# Design review: a minibinder against a DUF1330 protein

The target is a bacterial DUF1330 domain-containing protein.

Target sequence: MLNLLRFAPGGRSSYEEYSRRAAPFLKKYGAELLYAGDGYTPLVAEDDRGWDAVLLVRYPDRKAFSDMVADPEYQKITRLRSEALSEAVLQPTRPWGSRRDA

Starting binder: MSKKERKKIVKKFKKELVRRAKKRLLKELPQYKKEIEEDEEFLDFLDELAEARGELLDDYLKENPNASKKEIQKRLNEGVPEAFMYLSEWLKMD

In silico complex, binder last:
Amino acid sequence: MLNLLRFAPGGRSSYEEYSRRAAPFLKKYGAELLYAGDGYTPLVAEDDRGWDAVLLVRYPDRKAFSDMVADPEYQKITRLRSEALSEAVLQPTRPWGSRRDA
Amino acid sequence: MSKKERKKIVKKFKKELVRRAKKRLLKELPQYKKEIEEDEEFLDFLDELAEARGELLDDYLKENPNASKKEIQKRLNEGVPEAFMYLSEWLKMD
């Protein structure tokens, strides 16, 4: 799952707190954070399409994703994420056959 | 607020969350109409997500027995876009 994020005003610290609290749930459901990094001005884009942060999370399957999201304890922290962001994309992806091990 | 009244509020909240999330999905992702209406795995996920959000509201109302209708509506208005996001991504994953 690719995450493209734009932070609301003051939202970076809220997203960092969410990330700390979310890490045990990723582990519980076998998900793996493969990449997390700041976004800079894009080198090539047709519009002003820059993002503040980019994360890549691997879920073993669709059920792992749905089980994590439906966990009532996970739902207790989702407000931290939603309040942190002015815009977000969650994009399912499939590797081209190359390994992207972190 | 009584336990009976709290459970009634939570039940109504869960039904409305399901209704509004499905309505938005059908409007914005009509290509998945069959899955949204008939796929048991999707419908189970939707129901489980609504149950999780209902538990969150139930816990809140236990701690805030004088919570206003406005605050409950705010939680519903915030929960629908979040549910839509997770449900739409699940539909697109496979």
């Amino acid at each position: 799952m690719l995450n493209l994020l734009r932070f609301a005003p003051g939202g970076r610290s809220s997203y960092e707190e969410y990330s700390r609290r979310a890490a045990p749930f990723l582990k519980k459901y076998g998900a793996e954070l493969l990449y997390a990094g700041d976004g800079y001005t894009p080198l090539v884009a047709e519009d002003d399409r820059g993002w503040d942060a980019v994360l890549l999370v691997r879920y073993p399957d669709r059920k792992a994703f749905s089980d994590m999201v439906a966990d009532p304890e996970y739902q207790k922290i989702t407000r931290l994420r939603s309040e942190a962001l002015s815009e977000a994309v969650l994009q399912p992806t499939r590797p081209w056959g190359s390994r992207r091990d972190a | 607020m009584s336990k009976k009244e709290r459970k009634k509020i939570v039940k109504k909240f869960k039904k409305e969350l399901v209704r509004r999330a499905k309505k938005r999905l059908l409007k914005e992702l009509p290509q998945y109409k069959k899955e949204i209406e008939e796929d048991e795995e999707f419908l189970d996920f939707l129901d489980e997500l609504a149950e999780a959000r209902g538990e969150l509201l139930d816990d809140y109302l236990k701690e805030n027995p004088n919570a206003s209708k406005k605050e409950i509506q705010k939680r519903l208005n915030e929960g629908v876009p979040e549910a839509f996001m997770y449900l739409s991504e699940w539909l697109k994953m496979d």

Nothing here was measured; every structure and outcome is a prediction.

## Helix 3 and the aromatic contacts

In round 1, Leu49Met + Trp90Thr made the binder stick far less tightly in the prediction. Leu49, on binder helix 3, had rested against target Val69 and Gln75, while Trp90, on helix 4, had covered target Arg62, Phe65 and Ser66. The variant could not be placed reliably. Losing the broad indole ring is a plausible cause, but the two substitutions were not tested apart.

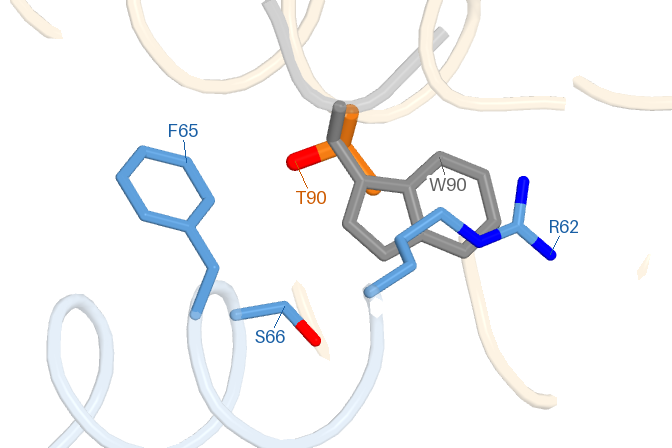
Trp90Thr beside target Arg62, Phe65 and Ser66, with the old side chain gray, the new one orange and the target's residues blue. Dashes in these pictures mark polar contacts in a single prediction; some don't hold up in repeat predictions, and the text doesn't count them.

With Leu56Glu installed in round 2, the design was predicted to be an inferior binder. The helix 3 leucine had leaned on target Lys76, and the variant had no dependable binding mode. Although glutamate can pair with lysine, this position may need nonpolar contact with the lysine's carbon chain.

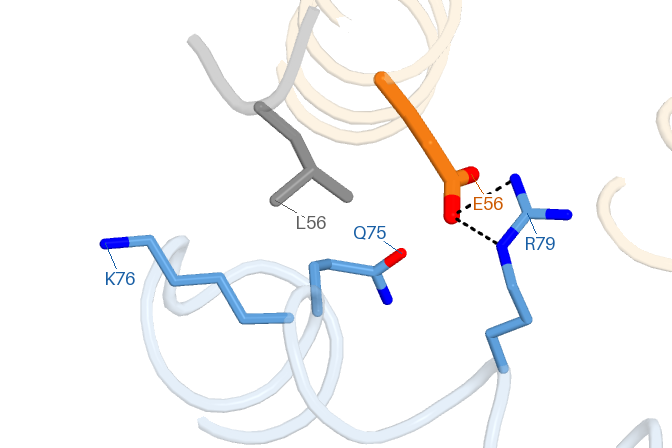
Leu56Glu near target Gln75, Lys76 and Arg79.

As a variant of the running best, Phe45Val was a far weaker predicted binder in round 3. The helix 3 phenylalanine had spanned target Ser66, Val69 and Ala70, and no convincing complex emerged without it. Valine is also hydrophobic, but probably too short to cover that patch.

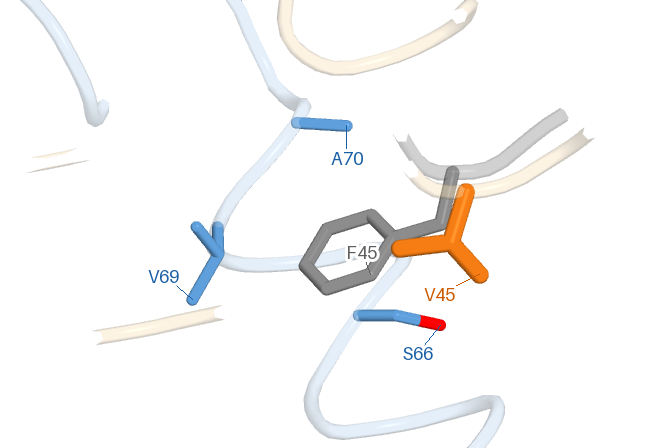
Phe45Val opposite target Ser66, Val69 and Ala70.

Carrying Ala52Leu + Trp90Glu in round 4, the binder was expected to bind far worse than the running best. Binder Ala52 had sat against target Pro72 and Gln75, and the variant's placement was uncertain. Leucine may have crowded that spot, or glutamate may have been a poor replacement for the ring beside target Phe65. Both pairs that removed binder Trp90 fared badly, which suggested its importance without isolating it.

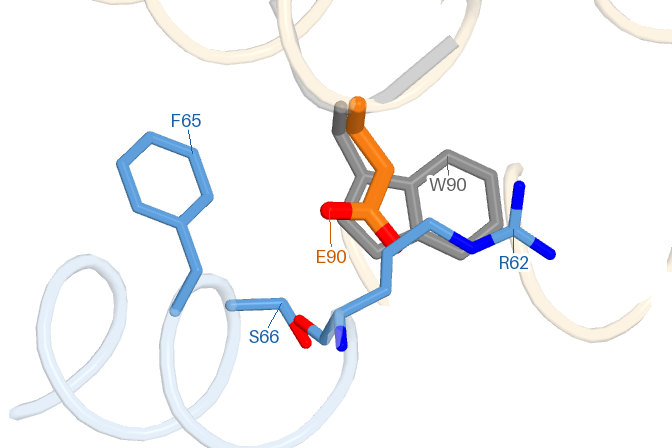
Trp90Glu with target Arg62, Phe65 and Ser66, the variant overlaid on the earlier design's pose.

Round 5 flagged Ala52Gly + Arg53Lys for a predicted loss of affinity. Binder Arg53 had hydrogen-bonded to target Gln75 and Thr78, but the variant gave no trustworthy structure for comparison. Glycine removes alanine's methyl contact and tends to loosen a helix, while lysine has less hydrogen-bonding capacity than arginine. Either could have contributed.

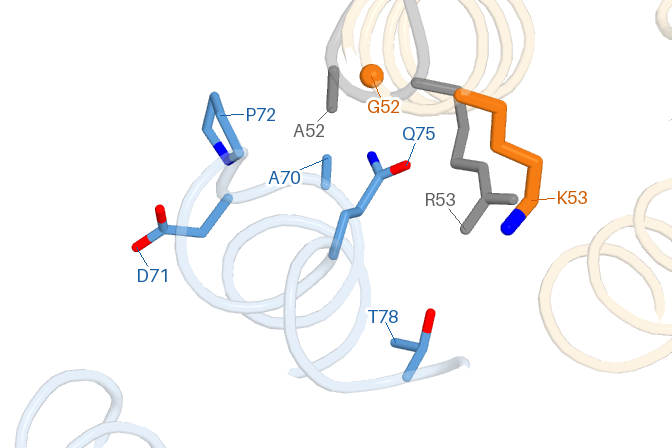
Ala52Gly + Arg53Lys near target Ala70, Asp71, Pro72, Gln75 and Thr78.

## Around target Lys76, Gln75 and Val69

Where Asp59Glu was made, in round 6, computed affinity was essentially preserved. The helix 3 aspartate had only grazed target Lys76, whereas the longer glutamate formed a salt bridge with it. Binder Asp94 also paired with target Arg62. These bridges brought no clear benefit, perhaps because water competes for such charges, and the starting design remained the running best.

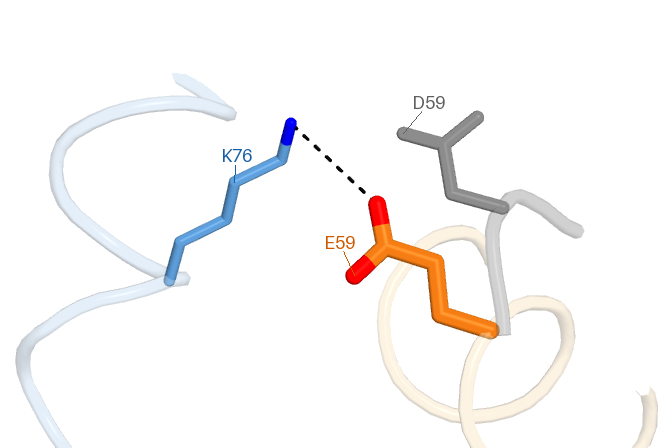
Asp59Glu beside target Lys76.

Put simply, Leu56Val in round 7 made the modelled binder stick more tightly, and it became the running best. Valine kept the contact with target Lys76 and added one with Gln75. Binder Ala52 now reached target Ala70, and binder Asp59 bridged to target Lys76 without being lengthened. The shorter nonpolar side chain may have let helix 3 settle closer.

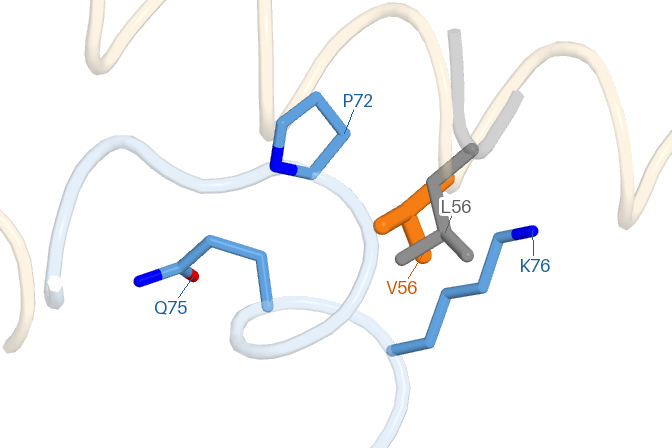
Leu56Val with target Pro72, Gln75 and Lys76.

With Phe45Trp installed in round 8, the design was computed to be a far inferior binder. No credible arrangement replaced the phenylalanine's fit over target Ser66, Val69 and Ala70. Since both a smaller and a larger hydrophobic residue had now cost heavily, this site appeared to select for size and shape.

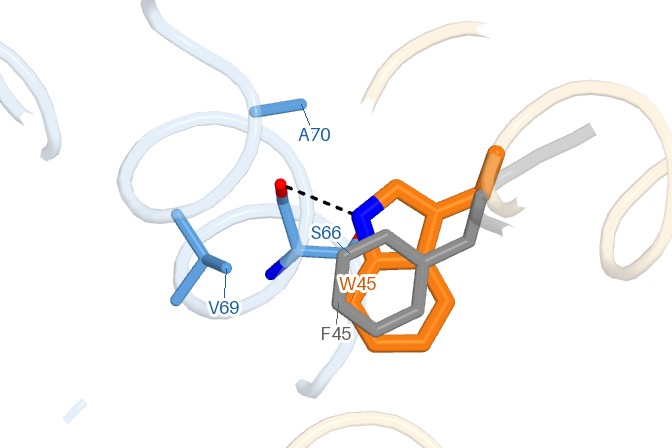
Phe45Trp opposite target Ser66, Val69 and Ala70.

As a variant of the running best, Tyr86Glu was predicted to be a weaker binder in round 9. This helix 4 position still touched target Val69 and gained a hydrogen bond to target Gln75, but binder Phe45 lost contact with target Ala70. The new bond probably could not repay the cost of exchanging an aromatic ring for a charge beside valine.

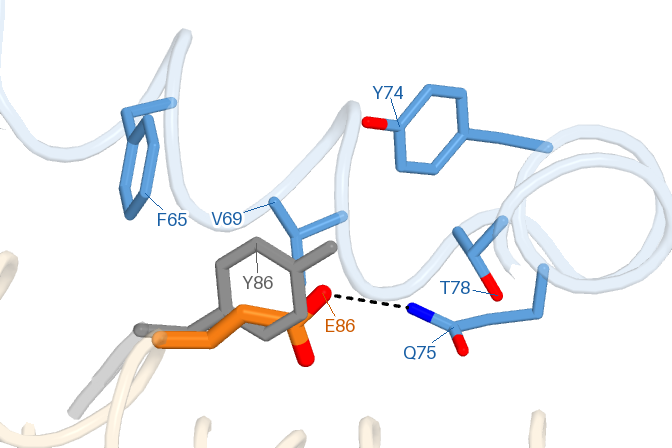
Tyr86Glu among target Phe65, Val69, Tyr74, Gln75 and Thr78.

Carrying Arg53Leu in round 10, the binder was expected to bind much like the running best, and the substitution was not kept. Leucine gave up arginine's hydrogen bond to target Gln75 but still lay against that residue. Packing therefore seemed sufficient here.

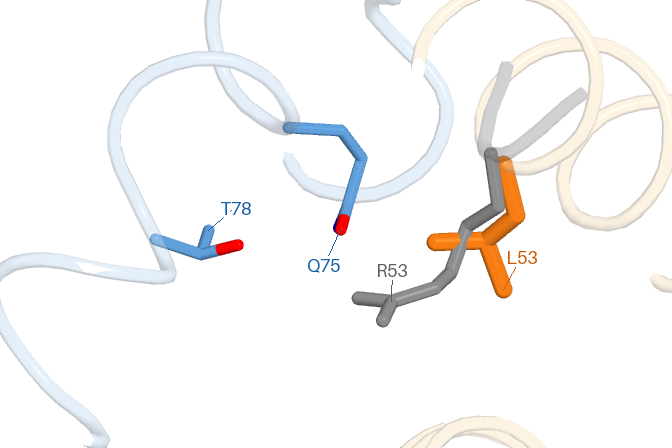
Arg53Leu near target Gln75 and Thr78.

Round 11 flagged Val56Asn for a computed drop in affinity. Asparagine stayed against target Lys76 and hydrogen-bonded to the backbone of target Pro72, while binder Glu82 and Tyr86 gained bonds to target Thr78 and Tyr74, respectively. However, binder Ala52 left target Ala70, binder Met85 left target Leu90, and the bridge from binder Asp59 to target Lys76 broke. As with glutamate, a polar group seemed ill suited to position 56, even with the added hydrogen bonds.

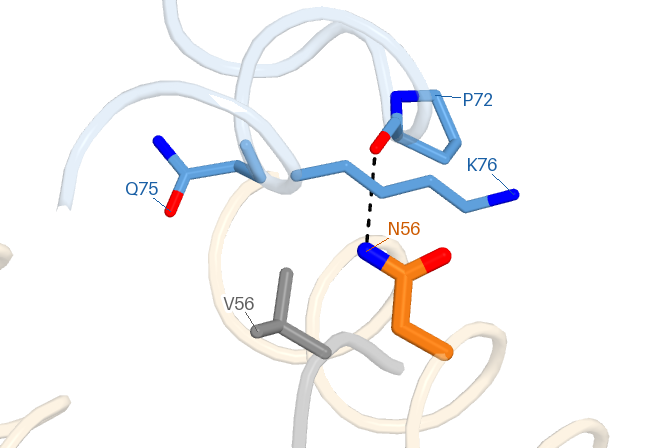
Val56Asn with target Pro72, Gln75 and Lys76.

## Charged positions on helices 3 and 4

Where Glu48Arg was made, in round 12, predicted affinity climbed, and the substitution joined Leu56Val in the running best. The helix 3 glutamate had sat near another negative charge, target Asp67. Arginine formed a salt bridge with that aspartate and also lay against target Ala70. Turning repulsion into attraction was the likely source of the gain.

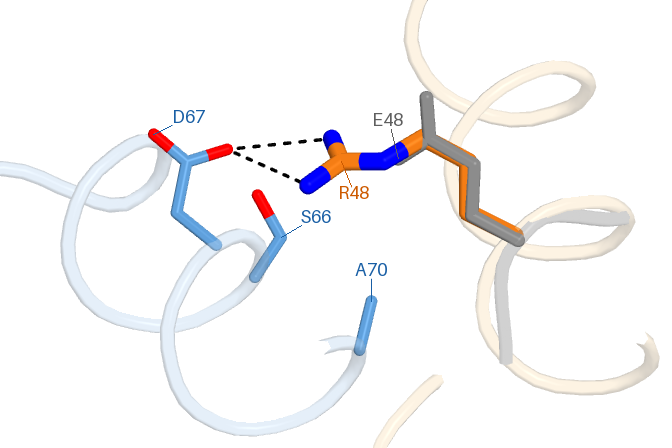
Glu48Arg beside target Ser66, Asp67 and Ala70.

Put simply, Arg75Trp in round 13 left the binder's predicted grip about as before, and it was not carried forward. The helix 4 arginine had been close to the like charge of target Arg79. Tryptophan packed against that residue instead, and binder Arg53 regained its hydrogen bond to target Thr78. The contacts do not explain why this brought no gain.

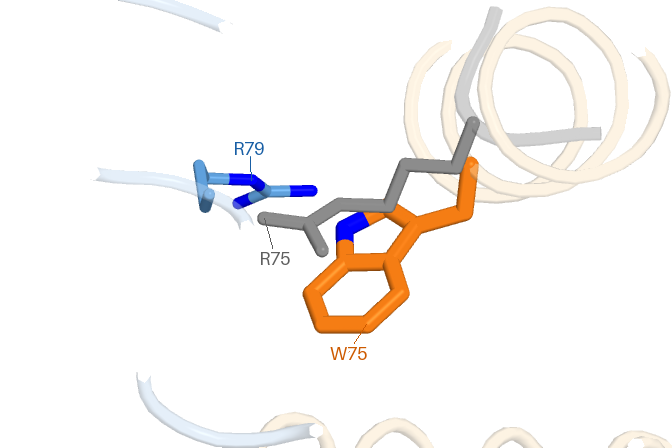
Arg75Trp beside target Arg79.

With Phe45Arg + Glu89Lys installed in round 14, the design was modelled as a far inferior binder. It had no well-defined position on the target. Binder Glu89, on helix 4, had touched target Met1, Phe65, Leu90 and Pro92, so both substitutions introduced positive charge at largely nonpolar patches. Earlier rounds made the loss of binder Phe45 a likely cause, though the lysine's share is unknown.

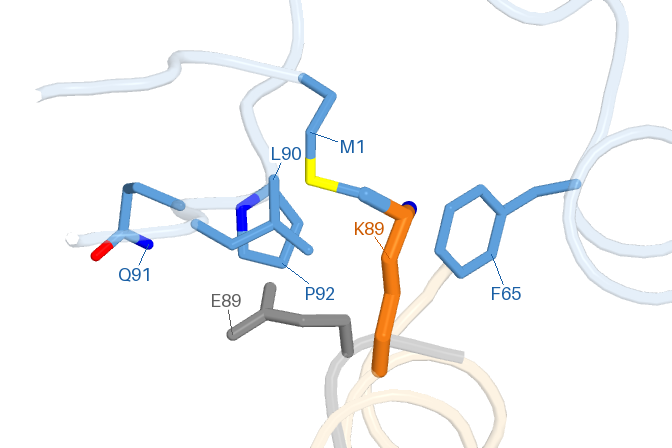
Glu89Lys among target Met1, Phe65, Leu90, Gln91 and Pro92.

As a variant of the running best, Arg48Met was a weaker predicted binder in round 15. Methionine retained the contact with target Ala70 but could not form the salt bridge to target Asp67. This suggested that arginine's positive charge itself helped, beyond packing and the removal of the original repulsion.

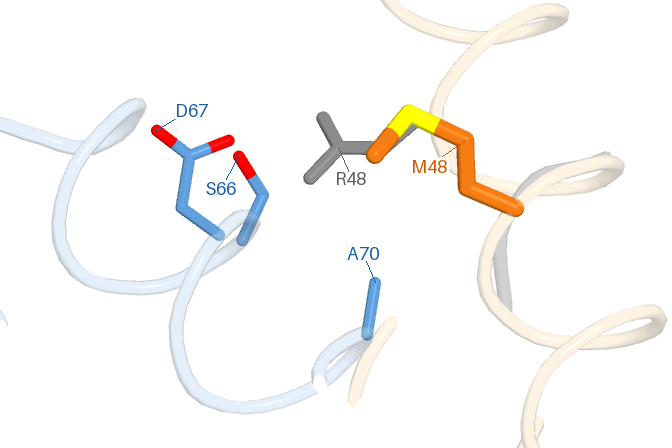
Arg48Met beside target Ser66, Asp67 and Ala70.

## Around target Pro92, Phe65 and Arg62

Carrying Glu89Tyr + Leu91Glu in round 16, the binder was expected to bind worse than the running best. Tyrosine left the nonpolar patch for target Arg62, and binder position 91, which had only brushed that arginine, made no lasting contact. Binder Tyr86 lost target Val69, and binder Trp90 lost both target Phe65 and its hydrogen bond to the Arg62 backbone. Although binder Glu82 gained a hydrogen bond to target Gln75, binder Glu55 and Lys74 approached like charges at target Glu73 and Arg79. Such widespread changes suggested that the whole binder had shifted, with neither substitution separable as the cause.

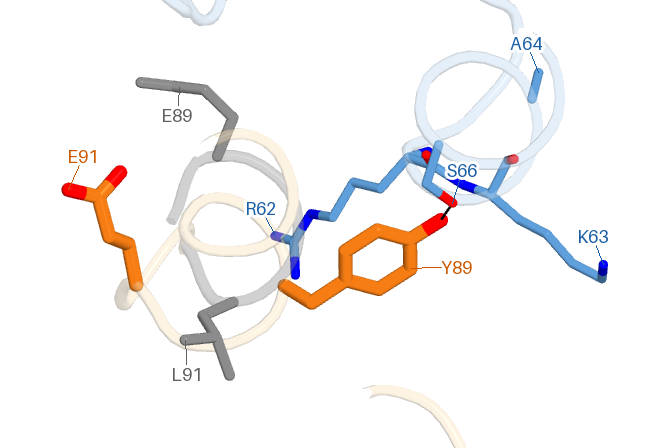
Glu89Tyr + Leu91Glu near target Arg62, Lys63, Ala64 and Ser66, the old binder overlaid on the new pose.

Round 17 flagged Glu89Ala + Lys92Gln for a predicted affinity gain, and both entered the running best. Alanine no longer reached target Leu90 but kept target Met1, Phe65 and Pro92. Glutamine, a turn further along helix 4, settled against target Pro92, which lysine had scarcely reached. Removing a charge from the nonpolar patch and improving the proline contact were both plausible benefits, but neither was isolated.

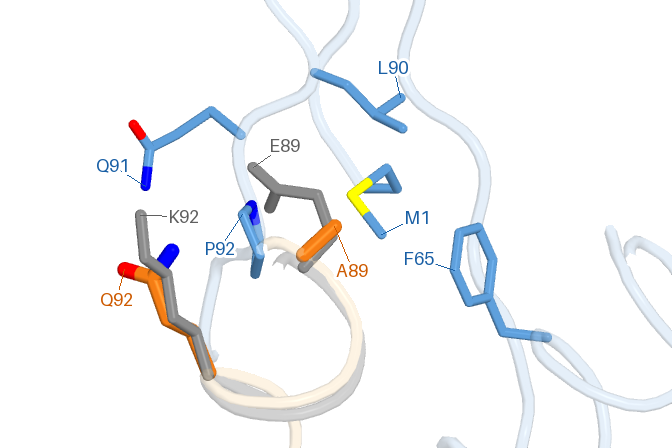
Glu89Ala + Lys92Gln among target Met1, Phe65, Leu90, Gln91 and Pro92.

Where Glu41Tyr was made, in round 18, modelled affinity was about the same, and the running best stood. The helix 3 glutamate had formed a salt bridge with target Arg62, whereas tyrosine found no consistent partner. That bridge apparently contributed little.

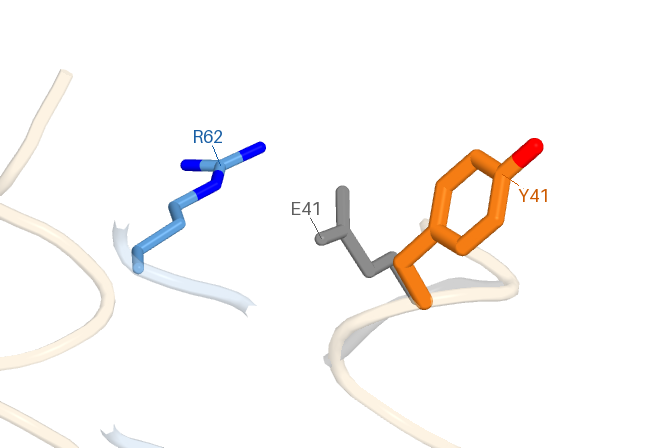
Glu41Tyr near target Arg62.

## The interface as a whole

The best design of the series carried Glu48Arg + Leu56Val + Glu89Ala + Lys92Gln. It was predicted to bind far better than the start, with a confidently modelled interface.

Final binder: MSKKERKKIVKKFKKELVRRAKKRLLKELPQYKKEIEEDEEFLDFLDRLAEARGEVLDDYLKENPNASKKEIQKRLNEGVPEAFMYLSAWLQMD

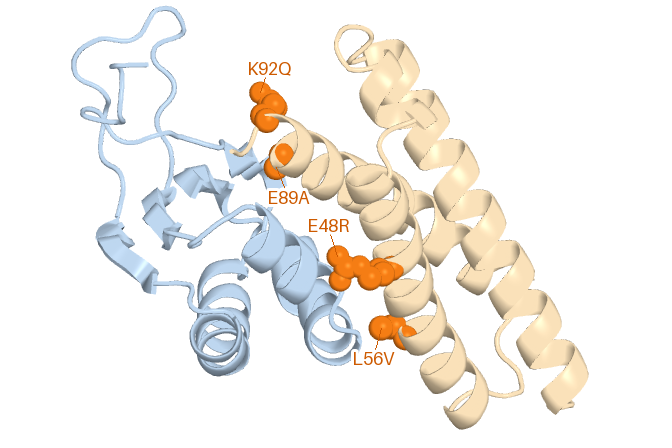
The final complex, with the target pale blue, the binder pale orange and the side chains that differ from the start as orange spheres.

The predictions favor a binder that keeps its aromatic contacts: Phe45 over target Ser66, Val69 and Ala70, Tyr86 against target Val69, and probably Trp90 across target Arg62 and Phe65. They also favor a compact nonpolar valine at binder position 56, facing target Gln75 and Lys76, and arginine at position 48, opposite target Asp67. On the evidence of paired substitutions only, alanine suits binder positions 52 and 89, and glutamine suits 92.

Binder positions 41, 53, 59 and 75 each tolerated the single substitution tested, so gaining or losing a polar contact was a poor guide by itself. The predictions argue against resizing binder Phe45, placing a polar side chain at 56, putting an acid at 86, or giving up the positive charge at 48.